# Nanobody substitutions at the interface with enoyl-[acyl-carrier-protein] reductase

Target, a bacterial enoyl-[acyl-carrier-protein] reductase [NADH]: MSLNLSDKTYVIMGVANKHSIAWGIAQALDQAGATLIFTIMSDRFKKSLTKLTAELEHNKEPMIVNCDVSEDQDVENAFKEIKGKVDGIDGVVHAIAFANKEDIEGRYVDTSRDGFLHSLNISAYSLTKVANESKELMNEGGSIVTLTYLGGERAVPNYNLMGVSKSALESSVRYLAQDLGQDGIRVNAVSAGPIRTLSSKAVGDFSTILSEIEKRAPLKRNIDQIEVGNSVAFLLSDLASGVTGEVLHVDSGYHIVG

Starting nanobody (VHH): QVQLQESGGGLVQAGGSLRLSCAASGSKLEGFDNGWYRQAPGKLRELVAAINELDVIFYADSVKGRFTISRDNAKNTVYLQMNSLKAEDTAVYYCNALPSLFNFEVAYWGQGTQVTVSS

The two are predicted to dock like this:
């Protein structure tokens, strides 16, 4: 059962391909009737995103804006462009995170200074900058949702620097919720379990964690993109009007297993 | 783990052709976004061409019509066919792979291969 979001407009940041969690979120919001605006890191992704959005029911030719979140001016320009084309937005989905391979594989203690700063800039600070630049466009009851993972709460093998970045992100959600609550804006995170894809098999022991979840999670299965999308749609909607500063786990319950 | 190795660089006269290869091991490239970048001395690394998991292709304006990116999934290799080479194409060429993991992106890079275009 989908929510009715036909009078709502959301900015989706982080669709790289059809396996992106952000794509599952986009599908859920489109099914609910929302108007979508997409941001992409660079023109490299524009053709592929256009091919994907052509599959949507209500957002076949959406507004697409370039936004490299590692550059403050680029974020400022992106939201200025959006402000010039719409009267307001009802929320932002921040599904952006990055790390270099060498800072994910191996030992965390060997993390490079530059890799550390770059990952935190893209993965954590960008939420704060995006929140600051989007707040003036928000209609009353606006909602910001970001994505995190259990590796930000406890040490997970081969997550390393990304775990540190997600911890910082989760803390930022609480501080942003406090600040922006005064403006009627809610800020939450979804802690999504891993999703089986071809690319998820390539990184570290990721196939091992997928198997572990199938064995040990209360629901005995891995989640999919649309399940994350439905929870994000809830958090973006007016049904979640009392929810802010929250980290909602969508992971088959794996987070409660010792 | 994904490992990328470029080959096919070298010295070539202006107007000539080279074919670069990027062989992957440790995983299949079929589910990845792949790109070719180049870096000339004293310049920033720039995107030259990319092919995503849906086989959607991008070319930088400076190489459009002269370069062709392709992928052979059976050989687990990405290619860059470079025709009508110019002196300004001289650079170290890098391939990369961008797997989309569930909540972040990780960049995998090759070691690079030198292309030198002489007049």
């Amino acid at each position: 059962m989908s929510l009715n979001l036909s009078d709502k407009t959301y900015v989706i940041m982080g669709v790289a391909n059809k396996h992106s969690i952000a794509w599952g979120i986009a599908q859920a919001l489109d099914q609910a009737g929302a108007t979508l605006i997409f941001t992409i890191m660079s023109d490299r992704f524009k053709k592929s995103l256009t091919k994907l959005t052509a599959e949507l029911e209500h957002n076949k030719e959406p507004m697409i804006v370039n936004c490299d979140v590692s550059e403050d001016q680029d974020v400022e320009n992106a939201f200025k462009e959006i402000k010039g084309k719409v009267d307001g937005i009802d929320g932002v989905v921040h599904a952006i995170a990055f790390a270099n391979k060498e800072d994910i594989e191996g030992r965390y203690v060997d993390t490079s200074r530059d890799g550390f700063l770059h990952s935190l800039n893209i993965s954590a600070y960008s939420l704060t900058k995006v929140a600051n630049e989007s707040k003036e466009l928000m209609n009353e009851g606006g909602s910001i949702v970001t994505l995190t993972y259990l590796g930000g709460e406890r040490a997970v093998p081969n997550y390393n620097l990304m775990g540190v970045s997600k911890s910082a992100l989760e803390s930022s959600v609480r501080y942003l919720a406090q600040d922006l609550g005064q403006d009627g804006i809610r800020v939450n995170a979804v802690s999504a379990g891993p999703i089986r894809t071809l690319s998820s098999k390539a990184v570290g022991d990721f196939s091992t964690i997928l198997s572990e979840i199938e064995k040990r999670a209360p629901l005995k299965r891995n989640i999919d993109q649309i399940e994350v999308g439905n929870s994000v749609a809830f958090l973006l909607s007016d049904l979640a009007s009392g929810v802010t500063g929250e980290v909602l786990h969508v992971d088959s319950g794996y987070h409660i297993v010792g | 783990q994904v490992q990328l190795q470029e080959s096919g660089g070298g010295l070539v006269q202006a107007g000539g052709s080279l074919r670069l290869s990027c062989a992957a091991s440790g995983s299949k490239l079929e589910g990845f976004d792949n790109g070719w970048y180049r870096q000339a001395p004293g310049k920033l690394r720039e995107l030259v061409a990319a092919i995503n998991e849906l086989d959607v292709i991008f070319y930088a304006d400076s190489v459009k019509g002269r370069f062709t990116i392709s992928r052979d999934n059976a050989k687990n290799t990405v290619y860059l066919q470079m025709n009508s080479l110019k002196a300004e194409d001289t650079a170290v060429y890098y391939c990369n792979a961008l797997p989309s993991l569930f909540n972040f992106e990780v960049a995998y890079w090759g070691q690079g291969t030198q292309v030198t275009v002489s007049s």

The binder's CDR3 enters a pocket lined by target I21, Y149, Y159, P194 and F206, and pairs with the target strand at A97–A99. CDR2 and nearby framework residues face basic target residues K18, R44 and K47, while CDR1 lies beside the target helix bearing S199 and A202. Numbering is sequential along each chain, and all substitutions are in the binder.

All structures and binding outcomes are computational estimates, and none has been measured.

## 1. D33T and V56Y

This mutant ranks far lower than the starting design and is discarded. Binder V56 originally rests against target K47 and S48, while binder D33 only grazes the target. Tyrosine may be too bulky at position 56, but no reliable complex is predicted, and either substitution could be responsible.

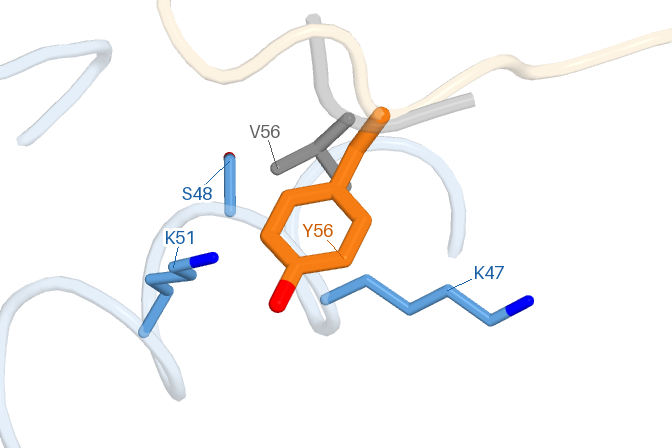
V56Y beside target K47, S48 and K51, with the old side chain gray, the new one orange and target residues blue. Dashes in these pictures mark polar contacts in a single prediction; some don't hold up in repeat predictions, and the text doesn't count them.

## 2. N52D and L54N

The pair gives a better predicted binder and is carried forward. Binder D52 keeps the hydrogen bond to target S48, while N54 largely gives up leucine's packing against target K18. Between them, binder E53 gains a hydrogen bond to target H19. A more polar, acidic CDR2 plausibly suits this basic surface.

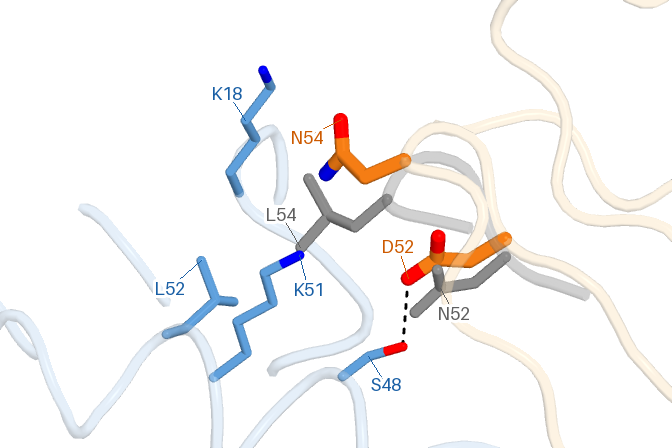
L54N and N52D with target K18, S48, K51 and L52.

## 3. G31D and F102N

The mutant ranks lower than the best design so far and is dropped. Binder G31 has little contact to lose, but F102 nestles among target I21, Y149, P194 and F206. The mutant cannot be placed with confidence, though a small polar amide would probably suit that hydrophobic pocket poorly.

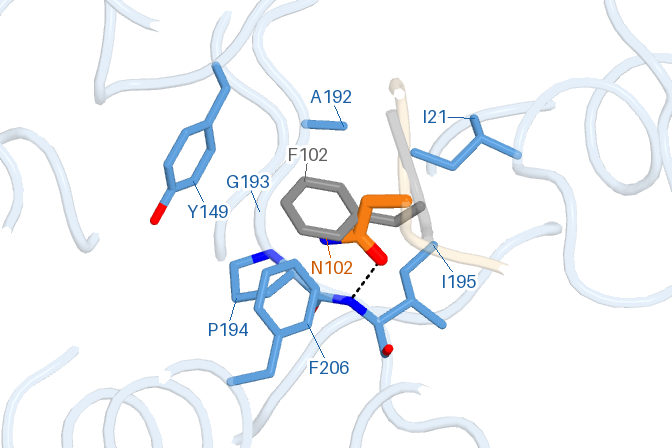
F102N among target I21, Y149, P194 and F206.

## 4. F58L, L98Y and F102A

A much poorer predicted binder results, and nothing is retained. Two contacting rings disappear: binder F58 against target D43 and R44, and binder F102 in the pocket. Binder L98 has no consistent contact beforehand. Lost packing is a likely cause, although the new arrangement is uncertain.

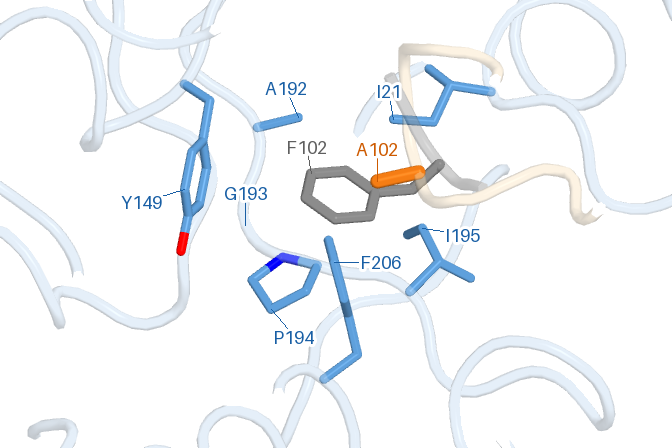
F102A among target I21, Y149, P194 and F206.

## 5. G35K and N103G

This combination ranks far lower and is set aside. Glycine removes the binder N103 side chain that hydrogen-bonds to target Y159, and may loosen CDR3. G35K adds bulk and positive charge near target R44. Either could explain why no dependable binding mode emerges.

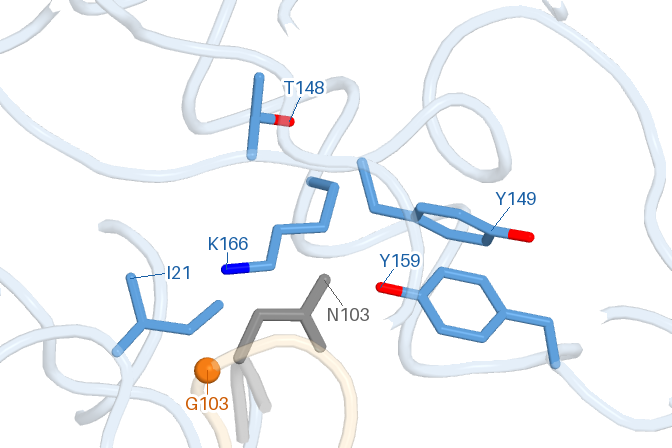
N103G with target I21, T148, Y149, Y159 and K166.

## 6. N103L, F104M and E105L

The mutant ranks higher and becomes the best design so far. Binder L103 trades hydrogen bonds with target Y159 and K166 for packing against target I21, Y149 and A192. Binder M104 keeps phenylalanine's partners and adds target A99. Binder L105 preserves backbone pairing with target A97 and A99 while reaching target A16. Together, these changes suggest that the cleft favors nonpolar side chains.

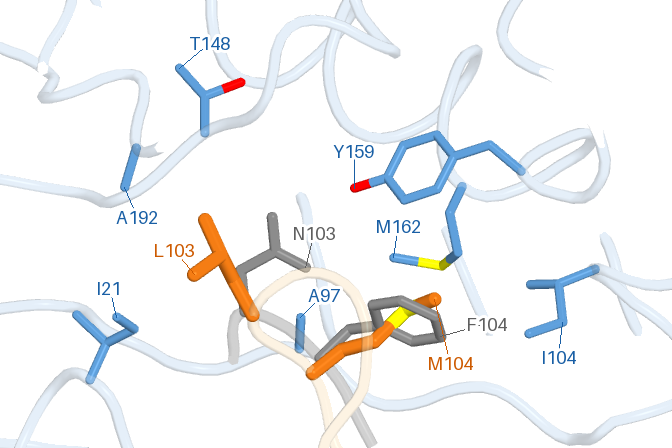
F104M and N103L with target I21, A97, I104, Y159, M162 and A192.

## 7. D52W, L105G and A107P

These substitutions make a far poorer predicted binder and are dropped. No trustworthy pose is available, so the explanation rests on the old contacts. Binder L105 and A107 pair with the target backbone at A97, A99 and K101. Glycine may destabilize that pairing, and proline lacks the amide hydrogen it can require. Tryptophan also replaces a small hydrogen-bond partner of target S48.

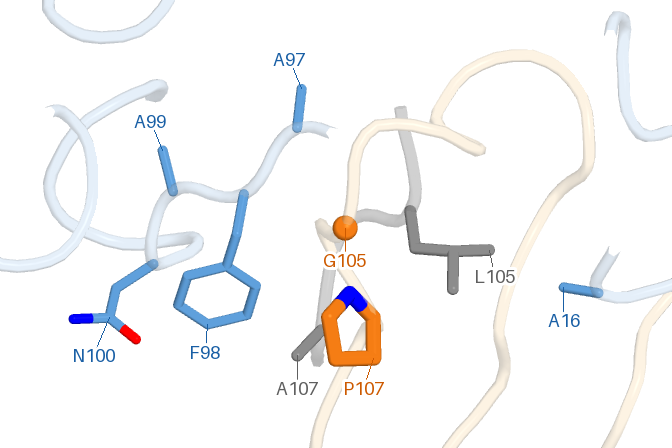
L105G and A107P beside target A16 and A97–N100.

## 8. G31Y, E53D and P99H

The mutant ranks higher, and all three substitutions are kept. Where glycine and proline only brush the target, binder Y31 lies against target S199 and A202, and binder H99 touches target V203 and hydrogen-bonds to the target S199 backbone. Binder D53 retains the bond to target H19. Fuller coverage of the helix may outweigh packing lost by binder F32 and L101.

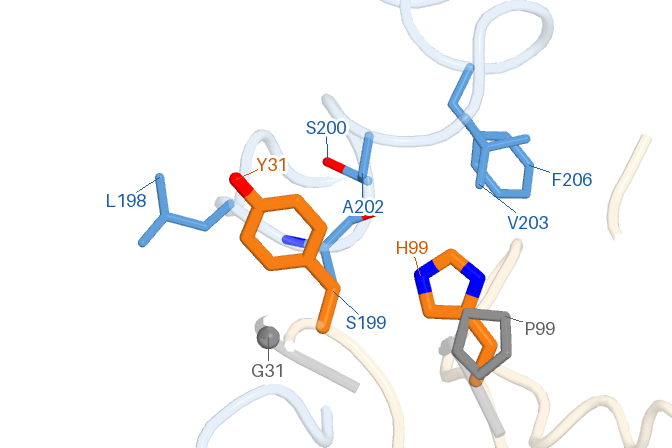
G31Y and P99H with target L198, S199, A202 and V203.

## 9. D33E, I57T and S100P

This mutant is a poorer predicted binder and is not adopted. Binder E33 gains a salt bridge to target R44, binder P100 meets target H19, and binder T57 keeps the backbone bond to target K47. Packing is lost elsewhere, including binder H99 against target V203 and binder L105 against target A16. Proline may distort CDR3, but the contacts do not clearly explain the result.

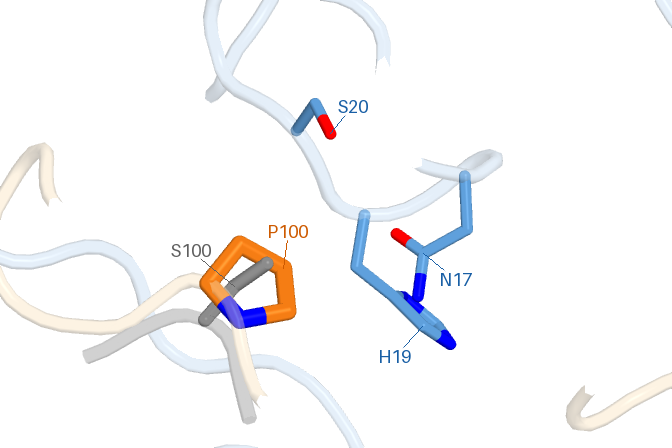
S100P beside target N17, H19 and S20.

## 10. I57T, L101V and F102L

The set ranks higher and is carried forward. Binder L102 retains most of phenylalanine's packing and adds a backbone hydrogen bond to target Y159, while binder L103 gains packing with target L147 and Y149. Binder V101 still touches target F206, and binder T57 still bonds to target K47. Smaller hydrophobic residues may let the loop settle more comfortably.

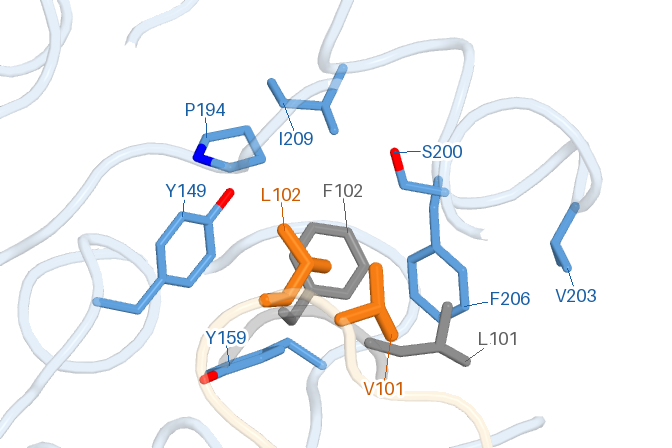
F102L and L101V with target Y149, Y159, P194 and F206.

## 11. M104V and L105F

The mutant ranks far lower, leaving the best design so far unchanged. Binder V104 gains target F98 but loses methionine's reach to target I104 and F206. Binder F105 keeps leucine's contacts, and binder S100 loses its hydrogen bond to target N17. A short, branched residue may underfill the space at position 104, though the larger ring at 105 could also contribute.

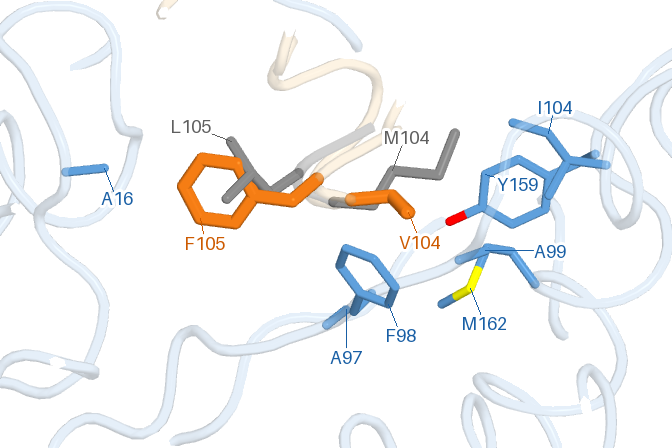
M104V and L105F with target A16, F98, I104, Y159 and M162.

## 12. N34L and N54D

A better predicted binder results, and both substitutions stay. Binder D54 turns a marginal contact with target K18 into a salt bridge, whereas binder L34, like asparagine, only skims target R44. Binder N96 and H99 gain hydrogen bonds to target R44 and S199, respectively. Charge pairing is a plausible contributor, but its effect is not separated from that of N34L.

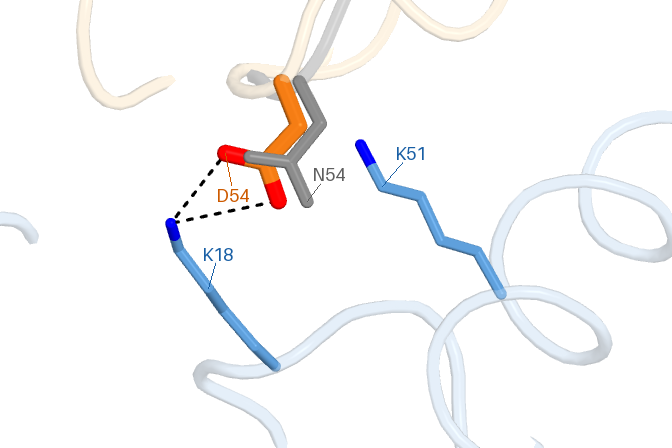
N54D beside target K18 and K51.

## 13. Y31N and A107G

This pair ranks lower and is discarded. Binder N31 loses tyrosine's packing along target L198, S199 and A202. Binder G107 maintains the backbone pairing but lacks the methyl group that meets target F98. Either loss could account for the decline.

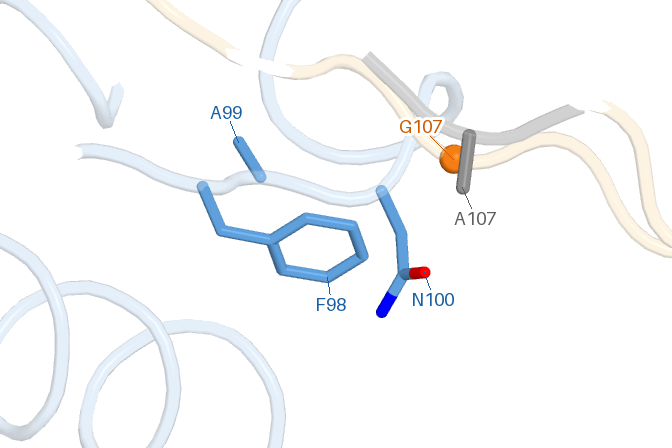
A107G beside target F98, A99 and N100.

## 14. Y31A and L102F

The mutant ranks about level with the best design so far, which is retained. Binder A31 keeps packing only with target L198. Binder F102 occupies the pocket without leucine's contacts to target Y159, while binder S100 gains a backbone bond to target S199. Both positions appear to tolerate these alternatives, although opposing effects could cancel.

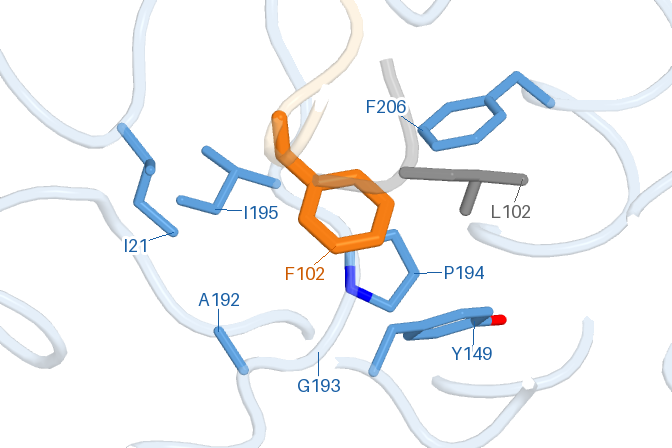
L102F among target I21, Y149, P194 and F206, with the old binder laid onto the new pose.

## The resulting design

Mutant 12 is the best overall: QVQLQESGGGLVQAGGSLRLSCAASGSKLEYFDLGWYRQAPGKLRELVAAIDDDDVTFYADSVKGRFTISRDNAKNTVYLQMNSLKAEDTAVYYCNALHSVLLMLVAYWGQGTQVTVSS

It carries G31Y, N34L, N52D, E53D, L54D, I57T, P99H, L101V, F102L, N103L, F104M and E105L. It ranks far higher than the starting design, and its interface is predicted with confidence.

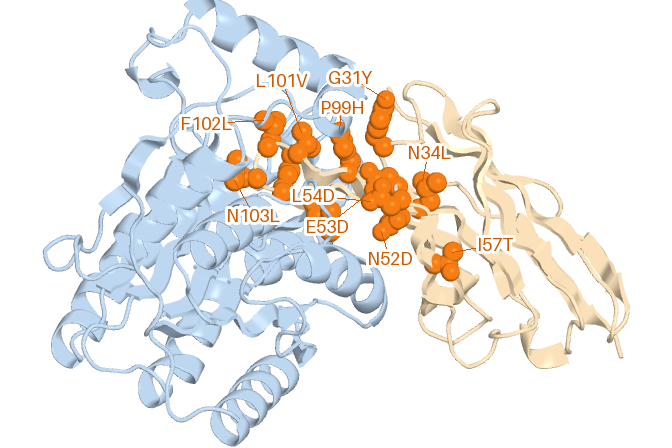
The whole final complex, with the target pale blue, the binder pale orange and side chains that differ from the start as orange spheres.

## What the target wants from a binder

The predictions favor a hydrophobic CDR3, with valine at binder position 101, leucine or phenylalanine at 102, leucine at 103 and 105, and a long, flexible methionine at 104. Binder L105 and A107 anchor this loop through backbone pairing with target A97, A99 and K101.

Outside the pocket, they favor aspartates at binder positions 52–54, facing target S48, H19 and K18, with binder Y37 and F58 retained against target R44. Binder H99 and Y31 cover the helix around target S199, although tyrosine appears replaceable by alanine in at least one combination.

Because substitutions come in groups, these individual preferences remain inferences. The lower-ranking combinations argue against small or polar residues at binder position 102, a short branched residue at 104, glycine or proline introduced along CDR3, bulky aromatics at 52 or 56, and positive charge near target R44.